A tryptophan sat on one of the target's helices, with two methionines, an isoleucine and a proline for company and polar side chains around them. That patch, on alpha-ketoglutarate-dependent dioxygenase alkB homolog 3 from Branchiostoma, was the site for a 64-residue minibinder. Every structure and binding effect I describe was inferred by computation, not observed.

Here is the target: MQSSKDKRRRLRLQGSRAVQAGKPVKPFGGPGRGRGGGAVGGGGQQQQTPGYSGDDNSRSSAEPRQMRGSKPTWLEKDERLGEKSFVFHQPTKAIRKPPDPKVIKEDGVFEISSSPSGVSRLRYFPHFVDPKEADWMFDQLEAEIPWRQRKGIDREGVEYLQPRLTAWFGEIPYSYSRLTHEANPHWHPIVTMLRDHITQSCGHTFNSVLCNLYRDDKDSIAWHSDNEYSLRKNPIIASLTLGAIRTFELRKNPPPEEDGDYTYTERVKIPLNHGSLLIMEGATQEDWQHRVPKEYHDRGARINLTFRTIYPEEES

And here is the starting binder: MSRAEEIAYLEALERYSEAQIEEQKREWRENRDQTPVSERTNRLILEFLRKRLRRARERLRRLS

This is the structural model for those sequences.
Amino acid sequence: MQSSKDKRRRLRLQGSRAVQAGKPVKPFGGPGRGRGGGAVGGGGQQQQTPGYSGDDNSRSSAEPRQMRGSKPTWLEKDERLGEKSFVFHQPTKAIRKPPDPKVIKEDGVFEISSSPSGVSRLRYFPHFVDPKEADWMFDQLEAEIPWRQRKGIDREGVEYLQPRLTAWFGEIPYSYSRLTHEANPHWHPIVTMLRDHITQSCGHTFNSVLCNLYRDDKDSIAWHSDNEYSLRKNPIIASLTLGAIRTFELRKNPPPEEDGDYTYTERVKIPLNHGSLLIMEGATQEDWQHRVPKEYHDRGARINLTFRTIYPEEES
Amino acid sequence: MSRAEEIAYLEALERYSEAQIEEQKREWRENRDQTPVSERTNRLILEFLRKRLRRARERLRRLS
């Protein structure tokens, strides 16, 4: 039987482009702190609720299918209120419509929201690693990282297999969503090299990585935020992609009076390219959730490396 | 980026690449039995770092 790695490798190479690492930016300030939790860009466990209550597929179905498709709405009332109000049998409130998602495909710095918690900022480098270099890095990491399919626990306490494989490197243990990764200081040298390259480009240092392997289009991670206490507030999180493109989605948390209802909140979509780097910073983990949904067409394998700074418990 | 800023960046990249090469050689020599990392992987890493170092030195010469 031929190795499935060879077949998946070919699929992931479609759409790759020559890539040069971007110019480094000035270092940011120190790591943020936040309530700990989960992984980014295909990282670990669901973290949207205090318990590990959701599996990743069930949670994503709780969001209504938001069509950005749009009939003209009352959002244009300043322009055409009379035209849109032709037929009122009782003055009815305007129908809210979901905002169209923002799509980020270009290199840049994007401030996606501002709130009392601060600015939520994304930095995207779609060509951080040259595609030919990313190819051999993918091959060696797929073969040499000790990938394991781990169990999660949904909010009813039922075990399920996470729909992806994971591995962890870090000097201290990391716990999230009832799952503990033991300390593993024996970093794969490709991962160390990539960590150091990211540090030189952004000026921020990381002491941990959660590695995720999405074997195909059916693997996923549900809506969550990286809000574990061990990350402190406003963590800086770097997410490197190798292999097949997968869409990374963010949705803004609704205001408190609409808690749990994401129908009308802002959304962002990022097709994470082979060799791309996404950095999430500021209030992003406090104000937004993120996921990598299942897709409904063939996809090759994707490796995601999510770098974080983790602080020991009882330290602040 | 100004010329001075680019030179500073490339000099930092040069030093960093030199340090990474020496660290990778040391890690392989001392710790290869404690990891599933292959000899092929070690060679690919060193080739990548050496290529980056050569590019940085070449750009520095052209800016000098």
């Amino acid at each position: 039987m031929q190795s499935s790695k060879d077949k998946r490798r070919r699929l992931r190479l479609q759409g790759s482009r020559a890539v040069q690492a971007g110019k480094p930016v000035k270092p940011f300030g120190g790591p943020g702190r936040g309530r700990g939790g989960g992984a980014v860009g295909g990282g670990g466990q669901q973290q949207q609720t205090p318990g590990y209550s959701g599996d990743d597929n069930s949670r994503s179905s709780a969001e209504p299918r938001q069509m950005r498709g749009s009939k003209p709405t009352w959002l244009e009332k300043d322009e055409r209120l009379g035209e849109k109000s032709f037929v009122f049998h009782q003055p009815t409130k305007a129908i809210r419509k979901p905002p169209d998602p923002k799509v980020i495909k270009e290199d840049g710095v994007f401030e996606i929201s501002s709130s009392p918690s601060g600015v939520s900022r994304l930095r995207y480098f779609p060509h951080f690693v040259d595609p030919k270099e990313a190819d051999w890095m993918f091959d060696q990491l797929e073969a040499e990282i000790p990938w394991r399919q781990r169990k999660g626990i949904d909010r009813e306490g039922v075990e399920y297999l996470q729909p992806r494989l994971t591995a962890w490197f870090g000097e201290i243990p990391y716990s999230y969503s009832r799952l503990t990764h033991e300390a593993n200081p024996h970093w794969h040298p490709i991962v160390t090299m990539l960590r150091d390259h990211i540090t030189q480009s952004c000026g921020h240092t990381f002491n941990s990585v959660l590695c995720n392997l999405y074997r195909d289009d059916k693997d996923s991670i549900a809506w969550h935020s990286d809000n574990e206490y061990s990350l402190r507030k406003n963590p800086i999180i770097a997410s490197l992609t190798l292999g097949a493109i997968r869409t990374f989605e963010l949705r803004k948390n609704p205001p408190p009076e609409e808690d749990g209802d994401y129908t009308y909140t802002e959304r962002v979509k990022i097709p994470l390219n082979h060799g791309s780097l996404l950095i999430m910073e500021g209030a992003t983990q406090e104000d937004w959730q993120h996921r990598v949904p299942k897709e409904y067409h063939d996809r090759g394998a994707r490796i995601n490396l999510t770098f974080r700074t983790i602080y020991p418990e009882e330290e602040s | 980026m100004s010329r001075a800023e680019e030179i500073a960046y490339l000099e930092a990249l040069e030093r960093y690449s030199e340090a990474q090469i020496e660290e990778q050689k040391r890690e392989w020599r001392e710790n290869r039995d404690q990891t599933p990392v292959s000899e092929r992987t070690n060679r690919l890493i060193l080739e990548f770092l050496r290529k980056r170092l050569r590019r940085a030195r070449e750009r520095l010469r052209r800016l000098s």

The binder's second helix laid Leu44, Ile45, Phe48 and Leu49 across the target's Trp136, Met137, Pro189, Ile190 and Met193. Its Thr41 and the loop residue Ser38 hydrogen-bonded to target Glu144, while Lys51 paired with target Glu133. As we go, residues numbered above 100 are the target's, and the rest are the binder's unless I say otherwise.

The first variant changed isoleucine 45 to lysine and phenylalanine 48 to leucine. Prediction placed it far below the start, our initial working design. Both original side chains had rested against Trp136 and its nonpolar neighbours; neither replacement held a contact, and the binder sat differently. Added charge and a lost ring could each have hurt.

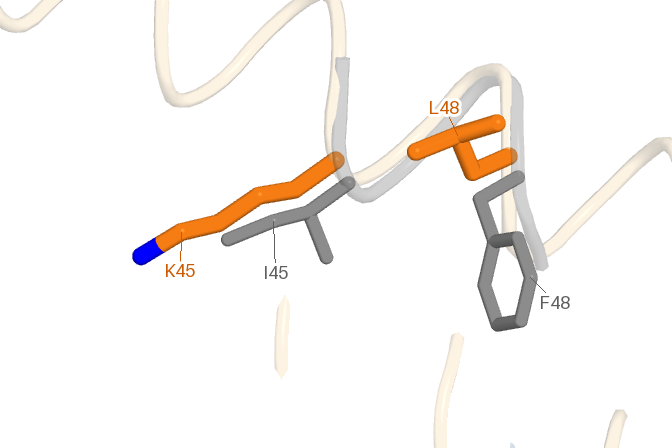
Isoleucine 45 to lysine and phenylalanine 48 to leucine, with old side chains gray and new ones orange; target residues, blue in other close-ups, are too distant to draw. Here and below, any dashes link polar atoms that lie close in one sampled model; the text counts only contacts that most of the models share.

Next came tyrosine 9 to phenylalanine, glutamine 20 to methionine and serine 38 to threonine. This binder was predicted to bind far more weakly. Tyr9 had made no lasting contact and Gln20 only grazed the target, but Ser38 had held Glu144 through both backbone and side chain. An extra methyl perhaps crowded that spot, though the variant could not be placed reliably.

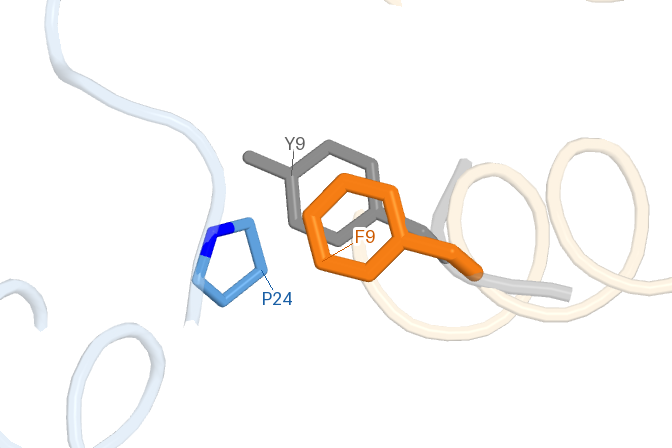
Tyrosine 9 to phenylalanine, overlaid on the earlier pose near target Pro24.

With glutamate 5 to alanine, leucine 44 to lysine and isoleucine 45 to valine, modelled binding was far worse. No dependable arrangement emerged. Glu5 had been free of the target, while Leu44 and Ile45 had both touched Trp136. I suspect the charge at 44 more than the trimming at 45.

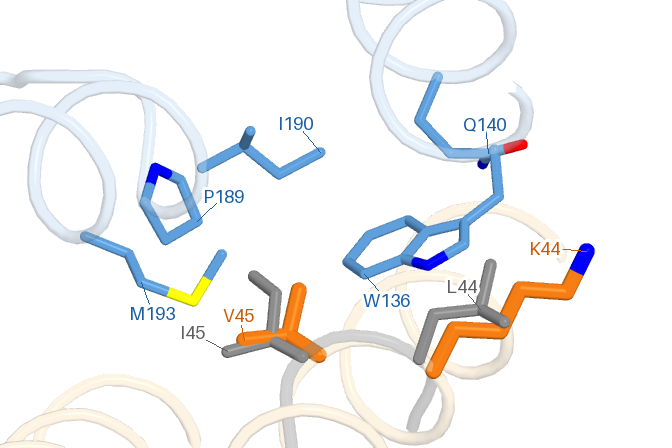
Leucine 44 to lysine and isoleucine 45 to valine, overlaid near target Trp136, Gln140 and Ile190.

After glutamine 34 to serine, the target was expected to be bound better than before. This loop position gave up a faint touch on His186, the binder shifted, and Arg52 came to lie against His197 and hydrogen-bond to it. The benefit was presumably indirect. This became the working design.

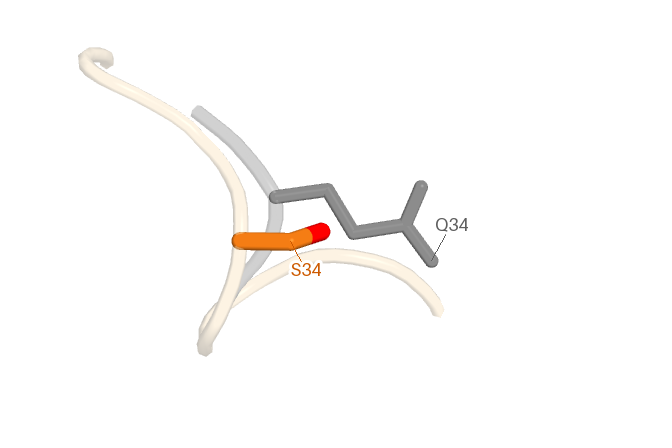
Glutamine 34 to serine, with no target residue near enough to draw.

Tyrosine 9 to asparagine with threonine 41 to tyrosine was computed to rank far below the working design. Tyr9 had by then settled against Gln200, and Thr41 had bonded to Gln140 and Glu144 while touching Ile190. The variant found no convincing placement, possibly because a bulky ring could not fit the threonine's niche.

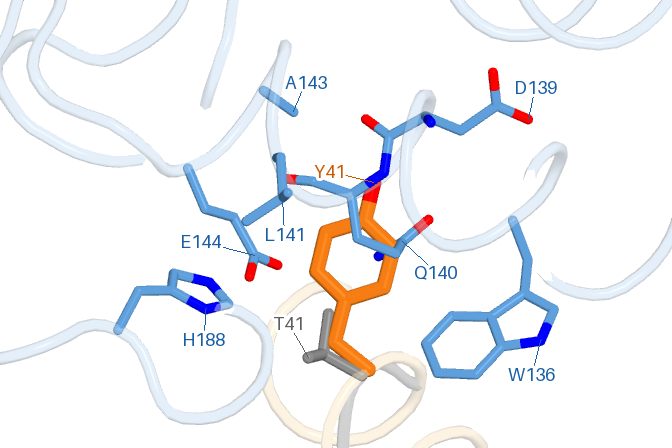
Threonine 41 to tyrosine, overlaid near target Trp136, Gln140 and Glu144.

Following serine 17 to leucine, glutamate 27 to tryptophan and isoleucine 45 to valine, the binder was predicted to bind more strongly. Position 17 stayed out of contact, but Trp27, on the first helix, reached Pro189 as the glutamate had not. Aromatic rings often sit well against proline. Val45 kept Pro189 and Ile190 and traded Trp136 for Met193. Elsewhere, Leu13 met Gln200, and Thr41 stopped leaning on Gln140. I cannot divide the credit, and all three mutations were carried forward.

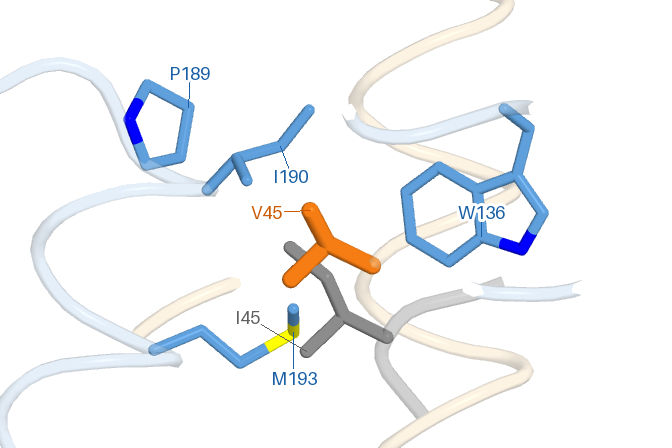
Isoleucine 45 to valine, with target Trp136, Pro189, Ile190 and Met193.

Under threonine 41 to asparagine, leucine 49 to methionine and lysine 51 to asparagine, computed binding was far worse. Gone were Thr41's hydrogen bonds, Leu49's contact with Met193 and Lys51's salt bridge. The binder lay differently, with Asn41 just brushing the target's Val25 and Met49 its Pro146.

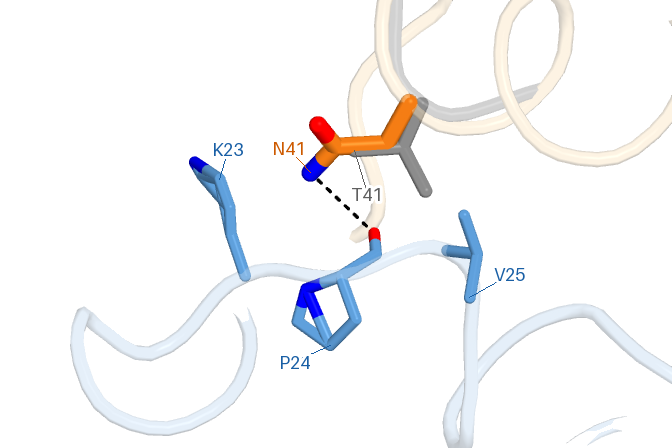
Threonine 41 to asparagine, near target Lys23, Pro24 and Val25.

After tyrosine 16 to alanine and glutamate 47 to arginine, the target was expected to be held better. Position 16 surrendered its hydrogen bond and packing with Asp196, yet Gln20 now lay against that aspartate, and Phe48 reached His197. Arg47 only skimmed Glu133 and Trp136, though a positive charge near Glu133 may have been more welcome than a negative one. Both mutations joined the working design.

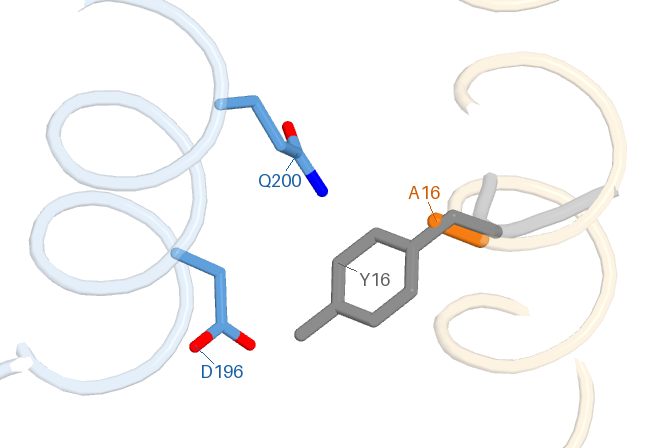
Tyrosine 16 to alanine, with target Asp196 and Gln200.

Prediction put glutamine 20 to methionine, valine 37 to isoleucine and leucine 44 to asparagine far below the working design. The binder shifted. Met20 added contact with Met193, Ile37 with Glu144, and Asn44 bonded to Gln140, but Gln200 lost its hydrogen bonds from positions 20 and 52. Those losses, or a polar amide against Trp136, may have outweighed the gains.

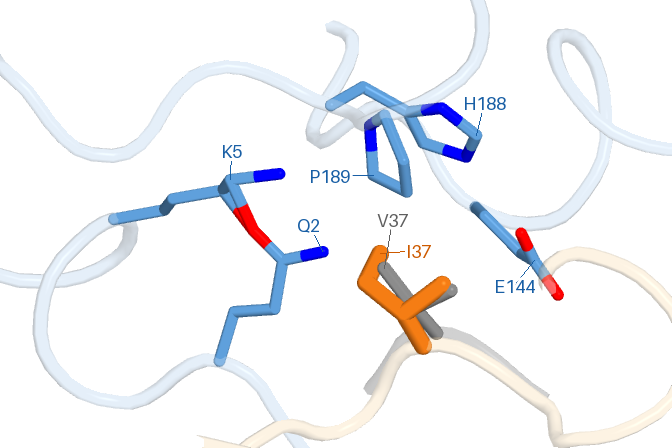
Valine 37 to isoleucine, with target Glu144, His188 and Pro189.

With glutamine 20 to tyrosine and phenylalanine 48 to isoleucine, the binder was modelled as binding more weakly. Tyr20 bonded to Asp196 and the Met193 backbone instead of Gln200, and Tyr9 lost its bond to the Gln200 backbone. Ile48 kept Glu133 and Met193 but missed Trp136, Met137 and His197, which suggests that the ring's reach mattered.

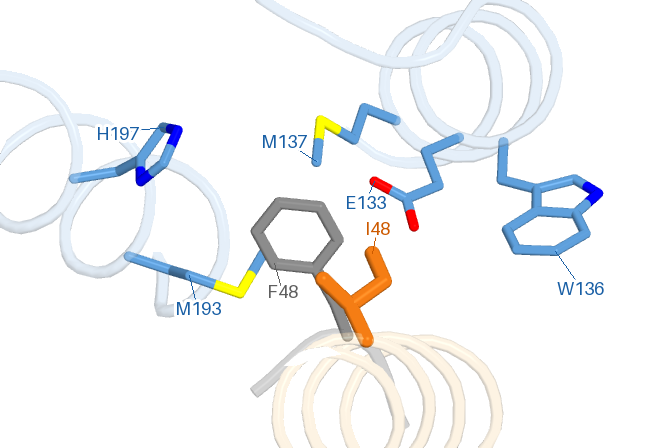
Phenylalanine 48 to isoleucine, with target Glu133, Trp136, Met137, Met193 and His197.

Under lysine 51 to arginine, predicted binding was essentially unaffected. Either side chain formed the salt bridge to Glu133, so charge seemed to count more than shape. The working design kept lysine.

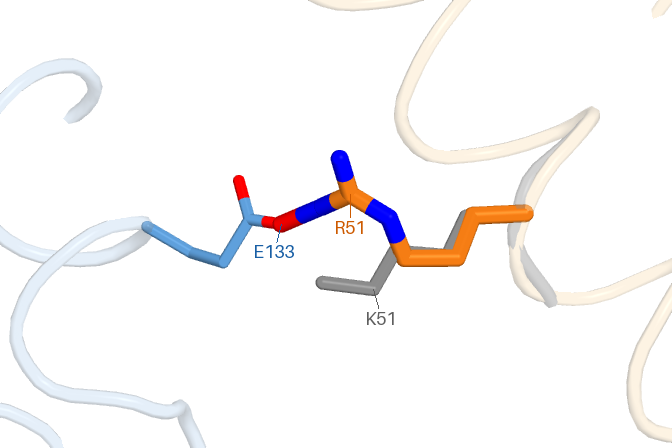
Lysine 51 to arginine, with target Glu133.

Following tyrosine 9 to arginine and valine 45 to isoleucine, the target was expected to be bound about as well as before. Ile45 regained Trp136, while position 9 let go of the Gln200 backbone and Phe48 left His197. These changes may have cancelled, and neither mutation was kept.

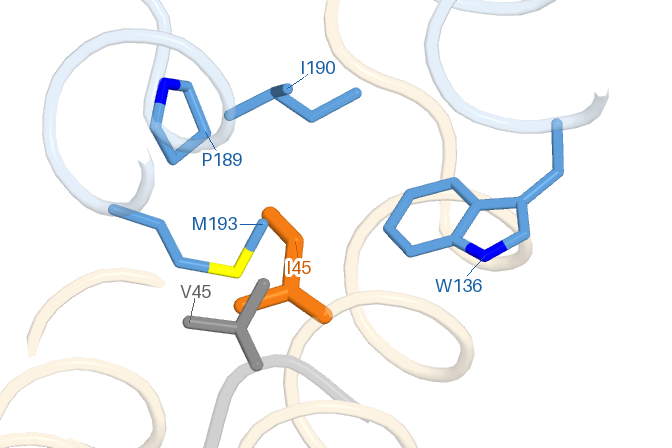
Valine 45 to isoleucine, with target Trp136, Pro189, Ile190 and Met193.

Leucine 44 to valine was computed to be roughly level with the working design. Valine still met Trp136 and exchanged Gln140 for Ile190. As the binder shifted, Arg47 settled onto Trp136 and Phe48 came off it, among other trades. A smaller nonpolar residue apparently sufficed, but leucine stayed.

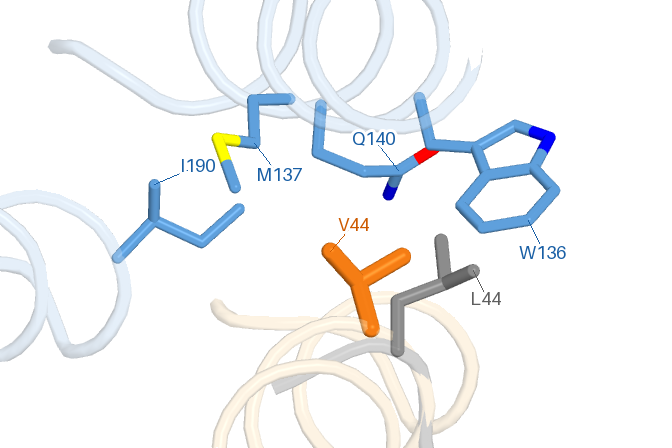
Leucine 44 to valine, with target Trp136, Met137, Gln140 and Ile190.

After serine 38 to arginine and arginine 52 to tyrosine, the binder was predicted to bind more weakly. Arg38 retained only the backbone bond to Glu144, and Tyr52 rested on His197 without arginine's bonds to His197 and Gln200. Val37 also left His188 and Pro189. New bonds from Val37 and Arg40 to Gln140 seemingly did not compensate.

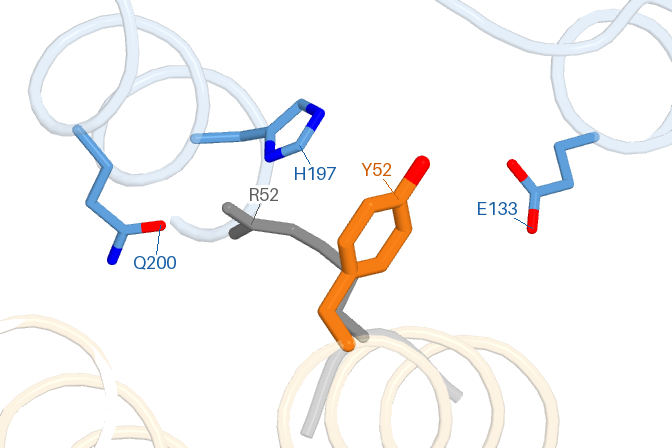
Arginine 52 to tyrosine, with target Glu133, His197 and Gln200.

With tryptophan 28 to arginine, leucine 44 to glutamine and arginine 47 to glutamate, modelled binding was worse. Position 28 held no contact either way. Gln44 kept Trp136 but lost Gln140, and Glu47 lost arginine's light touch on the target. Polarity at 44 or negative charge near Glu133 could have been responsible.

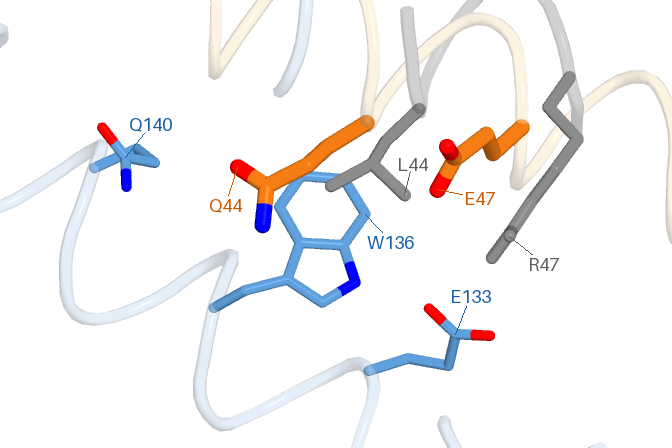
Leucine 44 to glutamine and arginine 47 to glutamate, with target Glu133, Trp136 and Gln140.

Following valine 37 to tyrosine, threonine 41 to histidine and phenylalanine 48 to glutamine, the target was expected to be bound far less well. The variant had no trustworthy placement. Rings had replaced two small residues that touched Pro189 and Ile190, and an amide had replaced the ring covering both methionines, so several causes were plausible.

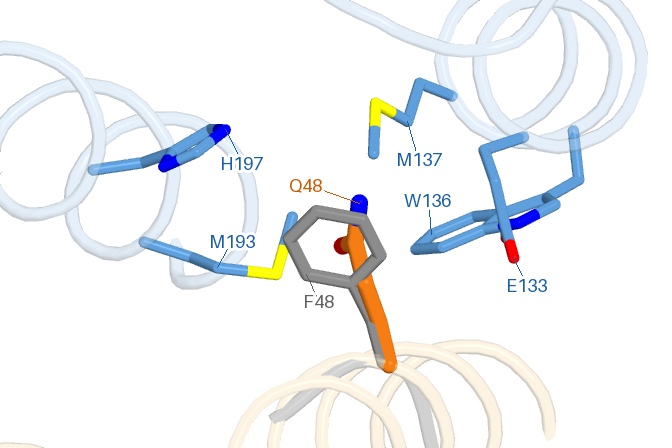
Phenylalanine 48 to glutamine, overlaid near target Trp136, Met137 and Met193.

The best design overall therefore carried Ala16, Leu17, Trp27, Ser34, Val45 and Arg47. It was predicted to bind far better than the start, with a confidently modelled interface.

Its sequence was: MSRAEEIAYLEALERALEAQIEEQKRWWRENRDSTPVSERTNRLVLRFLRKRLRRARERLRRLS

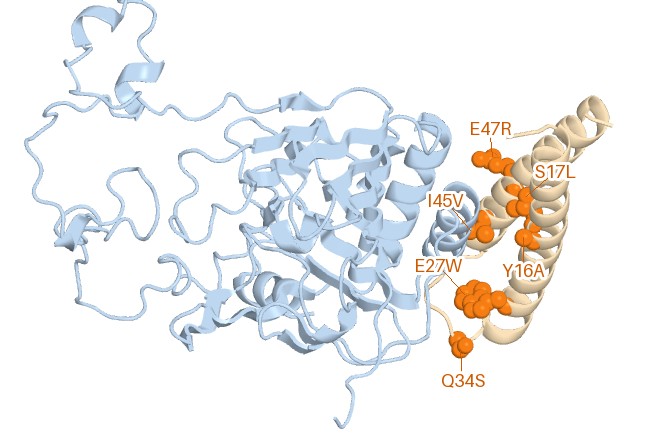
The final complex, with the target pale blue, the binder pale orange and side chains that differ from the start as orange spheres.

So what did this target want? The predictions favored a nonpolar face on the binder's second helix, covering the patch around Trp136 and Met193: phenylalanine at 48, leucine or valine at 44, valine or isoleucine at 45, and leucine at 49. Around it they favored small hydroxyl residues at 38 and 41 for Gln140 and Glu144, a positive charge at 51 for Glu133, and Gln20 and Arg52 for Gln200, with Trp27 and Val37 against Pro189. Since every setback involved several mutations, take the warnings as inferences: the predictions argued against polar or charged residues at 44, 45 and 48, against losing the ring at 48, and against added bulk at 38 or 41.